Side-chain replacements in a nanobody designed against a DUF4878 protein

The target was the DUF4878 domain-containing protein of Methanofollis fontis, or possibly one domain of it.

Target sequence: MNEDAIWDLLSADAQSKESKDSIYNTIYGIYSQGTKPYDYEITNIDETGAKAIVYVSIKSKVQGYKITSDLEVPFVFEDETWKIDDFVVLI

Starting nanobody, numbered sequentially along the chain: QVQLQESGGGLVQPGGSLRLSCAASGSIPNFVRMGWYRQAPGKQRELVAAINIGGNTMYADSVKGRFTISRDNAKNTVYLQMNSLKPEDTAVYYCTAYDFRRGVEYWGQGTQVTVSS

Predicted starting complex, target first:
Amino acid sequence: MNEDAIWDLLSADAQSKESKDSIYNTIYGIYSQGTKPYDYEITNIDETGAKAIVYVSIKSKVQGYKITSDLEVPFVFEDETWKIDDFVVLI
Amino acid sequence: QVQLQESGGGLVQPGGSLRLSCAASGSIPNFVRMGWYRQAPGKQRELVAAINIGGNTMYADSVKGRFTISRDNAKNTVYLQMNSLKPEDTAVYYCTAYDFRRGVEYWGQGTQVTVSS
């Protein structure tokens, strides 16, 4: 996974709360746990002006069992694109 | 040093309910993710449920709809409400807490849940 690409998906506010190293370590840790996403569904989008919340349900396989994650992912429109406005809510 | 203390386990009949609690103590007041794993004899440990600081949840499909995870960030405490319990839910349940900034996951000593008639 390319940590610079993930970093560039974060808003300026989200970047101010994190570091590239901490994001890299978190993503690498998730990969090493053997969790494999296999399906997702956007169940709702609440958009108001330059802000949005995307509701996502993610199905993953782990060795011997399956899990479902329900996420509210905040976005903000900045620099002519939508950026993720908080990283820690994804983990 | 961080310590996690589980409580609320016990013996219950099939169809019954239990509520697990886990309080974190020590120098880290807030964790990004807290949750529960379980392990039955002779089986691998599996995630039961997790909840992050923003309230986003994760459940094993085998418990989704029957178990509800919640947390109180001010108390550094996570709860697992277990309804409609089945014998296959019998296991030791371990509380976990993830410190994102240190990259460290903490584990409690575990609490036994037994579902048997």

All structures and binding outcomes described here were computed, and none was measured.

The predicted affinity conferred by N56H+Y98V trailed that of the starting design by a wide margin. In CDR2, N56 had rested against target L71 and hydrogen-bonded to the backbone of target E72 and V89, whereas Y98 in CDR3 had only grazed the target. A histidine ring may not reproduce the bonding geometry of a small amide, but the mutant gave no reliable model of the complex to test this.

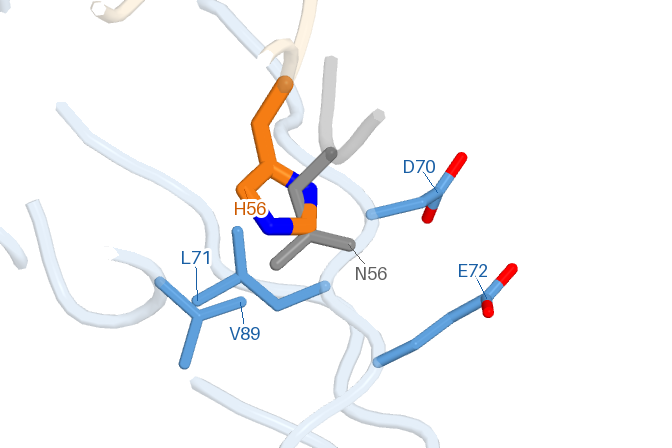
N56H beside target D70, L71, E72 and V89, with the old side chain gray, the new one orange and target residues blue. These views use one predicted model apiece and draw its polar contacts as dashes; the text counts only contacts that most of the models share.

Assuming the starting binder acquired N56Y+M58I, the complex was predicted to be far less stable. Again no dependable binding mode emerged. Tyrosine put a larger ring in place of N56, and branched isoleucine replaced a flexible CDR2 methionine that had lain against target I67 and S69. Either could have crowded the interface.

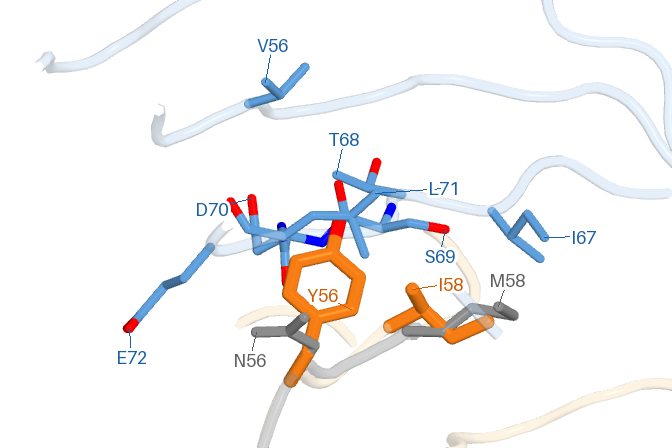
N56Y+M58I laid onto the earlier design's pose, near target residues I67 to E72.

After R33Y+T57A, the binder was expected to bind much more loosely than the starting design, and its position on the target was uncertain. R33 in CDR1 had hydrogen-bonded to the backbone of the target's terminal I91. T57 in CDR2 had paired with target D70 through its main chain, which alanine retains, so suspicion fell more on the loss of arginine.

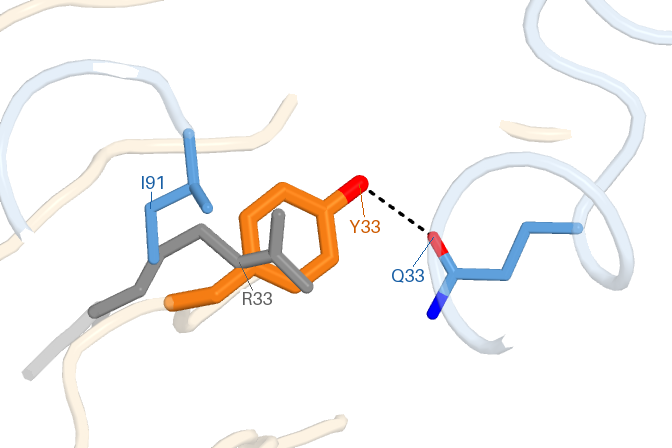
R33Y with target Q33 and I91.

One would expect the V32T+N52I mutant to bind more weakly than the starting design. V32 in CDR1 had packed against target V88 and I91, but the more polar threonine made no lasting contact. In CDR2, isoleucine at 52 touched target V88, V89 and I91 but could not form asparagine's hydrogen bond to the V89 backbone. The new packing apparently did not repay these losses.

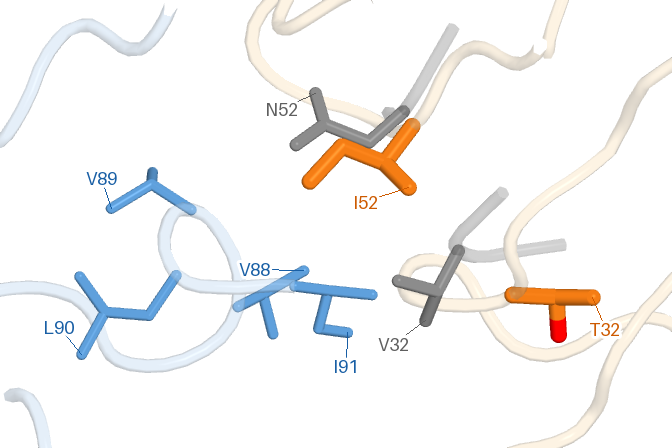
N52I+V32T beside target V88, V89, L90 and I91.

Relative to the starting design, Y59W+R101Y was predicted to bind about the same. Tryptophan kept the main-chain bond between CDR2 position 59 and target T68, which needs no particular ring. In CDR3, tyrosine gained a hydrogen bond to target E18, which R101 had only brushed, while binder M58 lost touch with target S69. Neither replacement was kept.

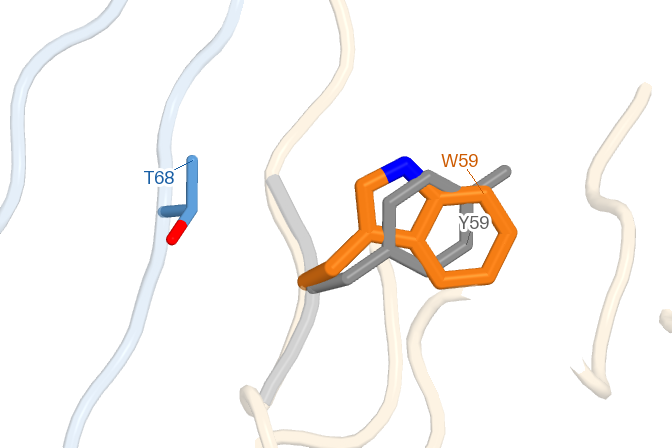
Y59W with target T68.

The M58A+Y59R mutant was predicted to have enhanced affinity and became the best design so far. Alanine gave up target I67 but still touched S69. R59 kept the main-chain pairing with target T68, added another hydrogen bond to that backbone, and formed a salt bridge with target D70, which framework K64 released. Arginine's long, charged side chain plausibly suited this acidic strand, although its effect could not be separated from that of the alanine.

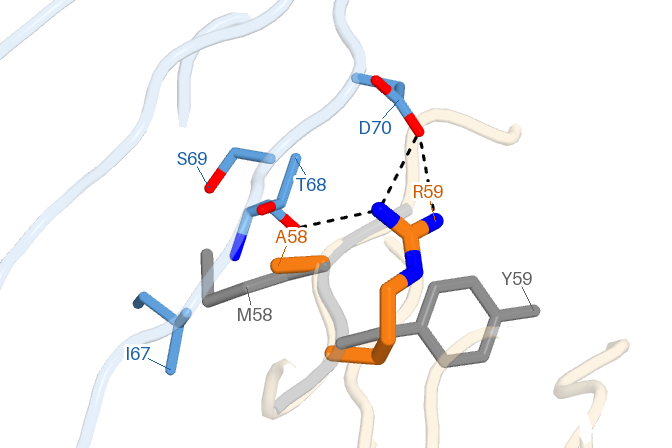
Y59R+M58A along target I67, T68, S69 and D70.

The computed affinity conferred by G54R+Y98F+R101S roughly equalled that of the best design so far, and the mutant was set aside. Where glycine had made no steady contact, R54 reached from CDR2 to form a salt bridge with target D86 and lie against V88 and V89. Serine at 101 forfeited the salt bridge that arginine had by then formed with target E18, and F98 stayed clear of the target. One ion pair may simply have offset the other.

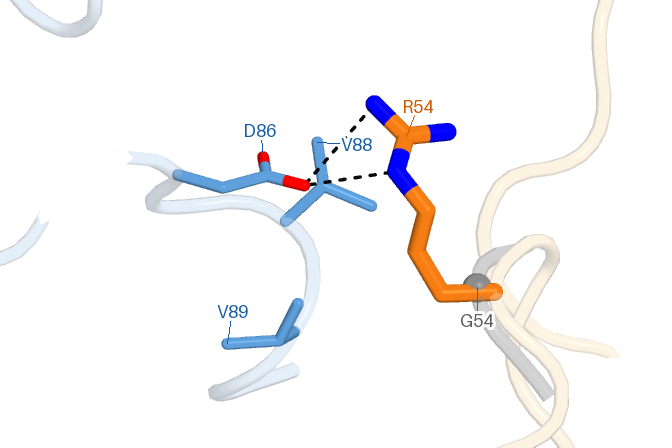
G54R with target D86, V88 and V89.

With N30R+I53S+G103N, the modelled complex was more stable, and all three replacements were carried forward. Unlike the asparagine before it, R30 in CDR1 engaged the target, pairing with D86 and touching V88, though it also approached the like-charged K17. N103 in CDR3 hydrogen-bonded to the backbone of target N25, while position 53 remained peripheral. Binder Y98 settled against target G29 and Q33, and F100 left target S22, F87 and V88, so the gain may partly have reflected a repositioned CDR3.

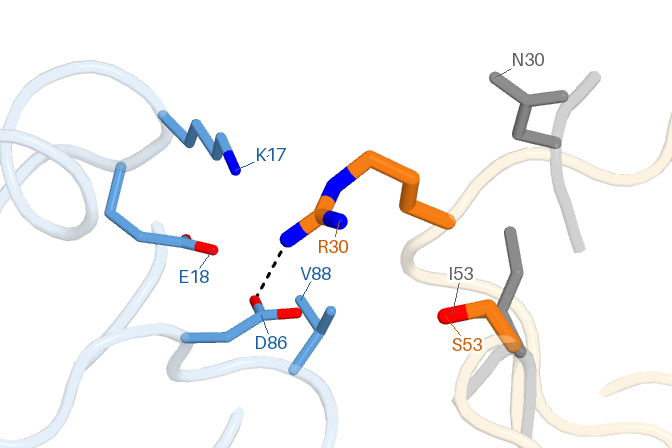
N30R+I53S near target K17, E18, D86 and V88, with the old binder laid onto the new pose.

After R33Y+N103M, the binder was predicted to bind far more loosely than the best design so far. R33 had hydrogen-bonded to target Q33 and leaned on I91, whereas tyrosine held neither. Methionine at 103 traded the bond to target N25 for packing against Y28 and G29, and binder R101 lost its own bond to N25. Nonpolar contact seemed a poor substitute for these polar links.

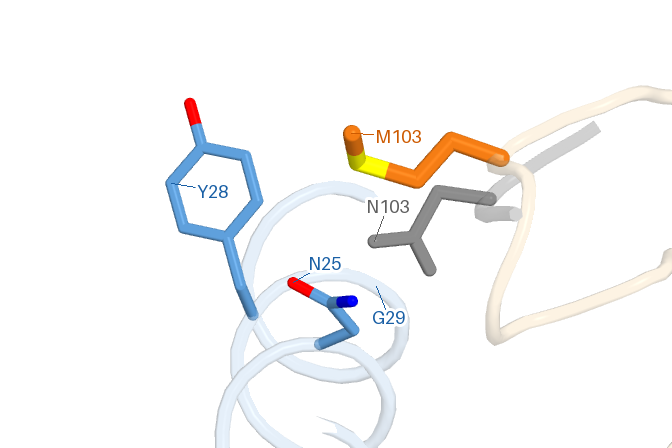
N103M with target N25, Y28 and G29.

One would expect the R30S+G54R+Y98F mutant to bind more tightly, and it took over as the best design so far. Serine withdrew the positive charge from beside target K17, while R54 assumed the salt bridge to target D86 and packed on V88 and V89. F98 touched target G29 and Q33 as tyrosine had, without needing a hydroxyl. Reaching D86 from position 54 presumably preserved the attraction without the repulsion. G54R and Y98F had earlier brought no net gain, but in a different background and alongside the loss of R101.

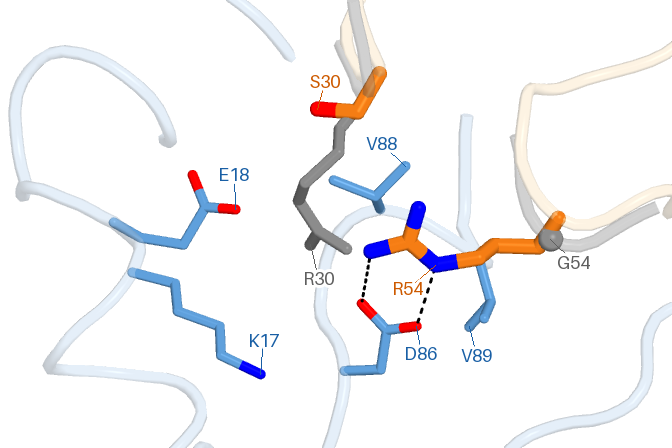
R30S+G54R near target K17, E18, D86, V88 and V89.

Relative to the best design so far, V32F+A58H+R59H was expected to bind much worse. H59 kept the main-chain pairing with target T68 but, being shorter and largely uncharged, lost the salt bridge to D70. H58 gained hydrogen bonds to target S69 and I91, yet binder N52 lost its bonds to the backbone of target V89 and I91, suggesting that the ring had displaced CDR2. Position 32 made no steady contact before or after.

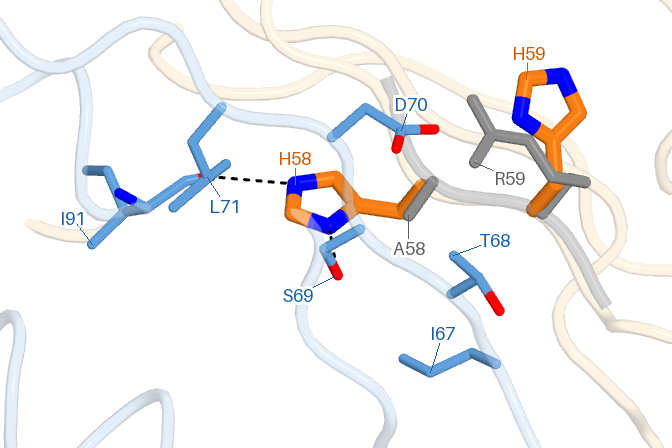
R59H+A58H with target residues I67 to L71 and I91.

The R33E+N56R+R59K combination sharply reduced predicted affinity. Glutamate reversed the charge at 33 and lost target Q33 and I91. R56 lay against target L71 and L90 but gave up the bond to the E72 backbone. K59, though still positive, did not bridge to target D70, hinting that arginine's reach and shape mattered as well as its charge.

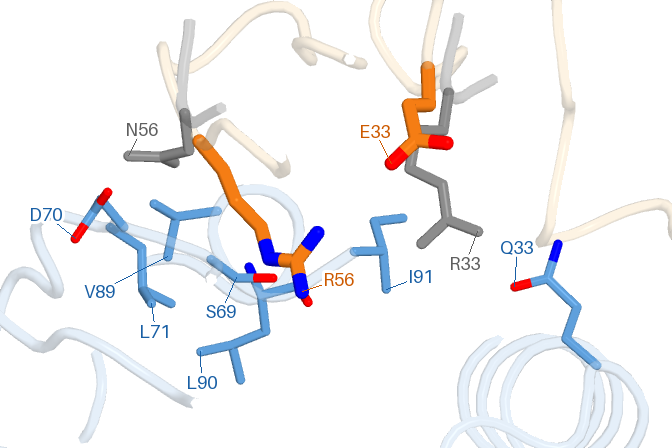
N56R+R33E near target Q33, S69, D70, L71, V89, L90 and I91.

The modelled affinity conferred by V32S+R54S+F100Y fell far below that of the best design so far. S32 picked up target I91, but S54 lost the salt bridge to target D86. F100 in CDR3 had occupied a largely nonpolar patch formed by target T26, G29, I30 and I91. Tyrosine instead lay toward target F87 and V88 and hydrogen-bonded to E18, perhaps because its hydroxyl favored a polar partner.

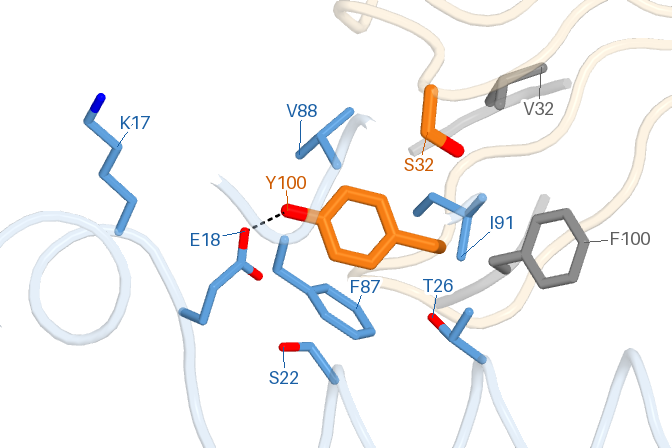
F100Y+V32S with target K17, E18, S22, T26, F87, V88 and I91.

Assuming the binder acquired T57Y+A58M+F100W, the complex was expected to be much less stable. Each larger side chain added contact with the target: Y57 with D70, M58 with I67 and W100 with Q33. However, binder R59 lost its salt bridge to target D70 and its extra bond to the T68 backbone. Bulk at 57 and 58 may have disturbed this neighboring arginine.

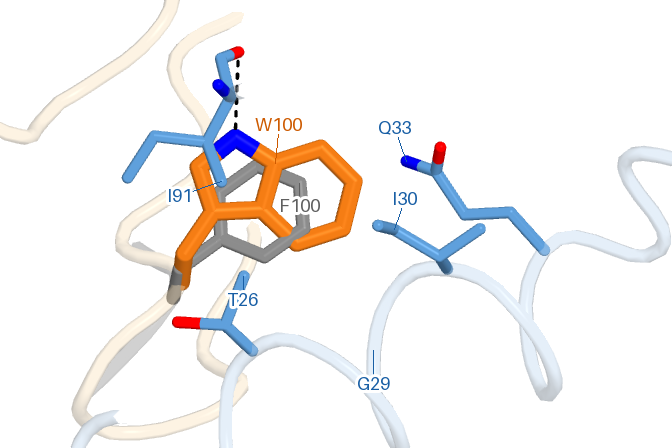
F100W against target T26, G29, I30, Q33 and I91.

After R54D+N56K+F100S, the binder was predicted to bind far more loosely, and no credible complex was obtained. Aspartate put a negative charge where arginine had met target D86, lysine removed the amide that bonded to the target's E72 backbone, and serine removed the ring that had covered the nonpolar patch. Any of these could have been responsible.

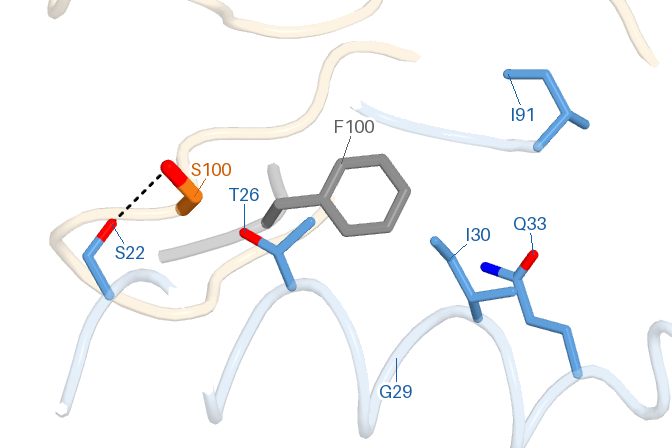
F100S with target S22, T26, G29, I30, Q33 and I91.

One would expect the F31L+A58S+E105N mutant to bind much more weakly than the best design so far. L31 in CDR1 gained contact with target V88, and S58 touched target S69 as alanine had. In CDR3, the shorter N105 lost glutamate's hydrogen bond to target Q33, and binder R101 and N103 both released target N25. A loosened hold on this helix was a possible cause, though the contacts did not clearly explain so large a drop.

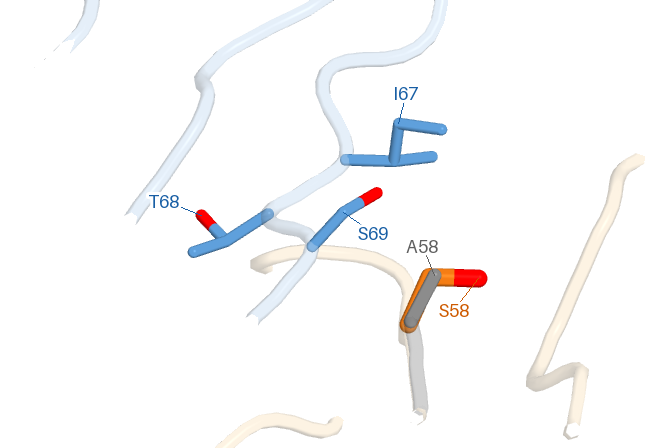
A58S beside target I67, T68 and S69.

Relative to the best design so far, S30E+V32S was predicted to bind worse. E30 packed against target V88, and position 32 remained out of contact. Binder F31 gained packing, but R33 lost its bond to target Q33 and R101 its bond to target N25. A negative charge may also have been unwelcome at a position that had earlier reached target D86.

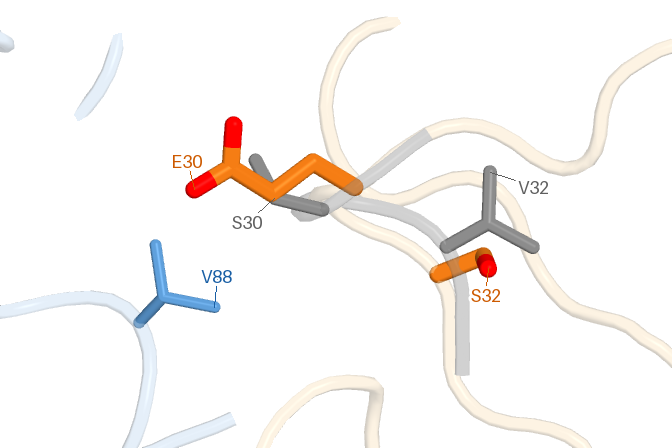
S30E+V32S with target V88.

The A58T+R101T+N103V combination greatly reduced computed affinity. T58 added a hydrogen bond to target S69 and packing on I67. T101, however, lost the salt bridge to target E18 and the contacts with S22 and N25, while V103 exchanged its bond to target N25 for packing on Y28 and G29. As with methionine at 103, nonpolar contact did not appear to compensate.

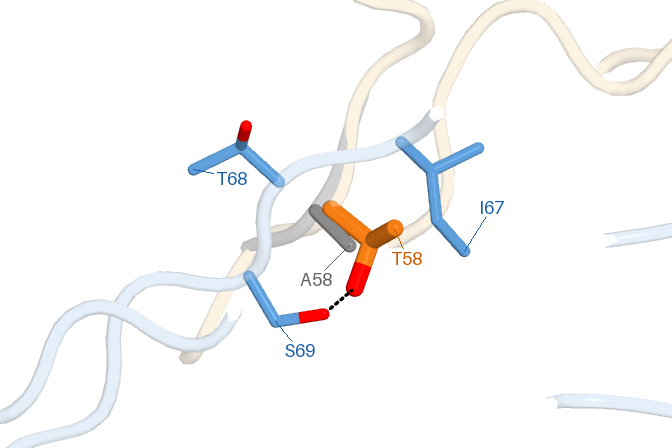
A58T beside target I67, T68 and S69.

The best design overall was therefore the one reached with R30S+G54R+Y98F. It carried N30S+I53S+G54R+M58A+Y59R+Y98F+G103N relative to the start, and was predicted to bind far better, with a confidently modelled interface.

Final sequence: QVQLQESGGGLVQPGGSLRLSCAASGSIPSFVRMGWYRQAPGKQRELVAAINSRGNTARADSVKGRFTISRDNAKNTVYLQMNSLKPEDTAVYYCTAFDFRRNVEYWGQGTQVTVSS

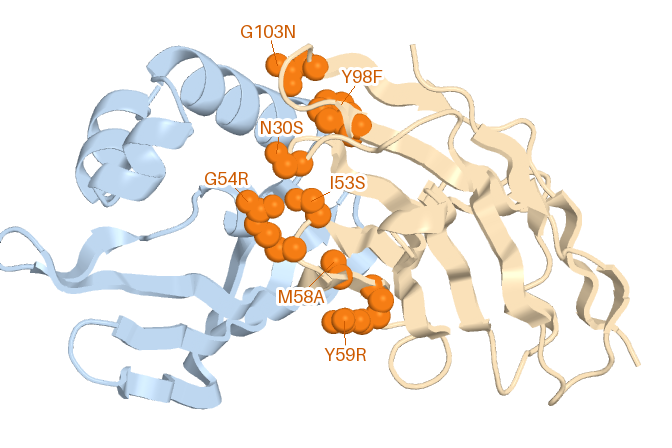
The final complex, with the target pale blue, the binder pale orange and side chains that differ from the start as orange spheres.

Taken together, the predictions favored a binder that paired its backbone at T57, R59 and D61 with target D70, T68 and K66, while framework Q44, E46 and L47 covered target Y65 and I67. They favored arginines at 54, 59 and 101 to meet target D86, D70 and E18, asparagines at 52, 56 and 103 to bond to exposed target backbone, and alanine at 58. Against the target helix spanning N25 to Q33, they favored phenylalanines at 98 and 100, with R33 and E105 bonding to target Q33.

The models argued against replacing R33 or N56, adding bulk at 57 and 58, placing charge at 30 once R54 held target D86, and trading hydrogen bonds or salt bridges for extra packing. Because every mutant combined several replacements, these preferences remained inferences about individual positions.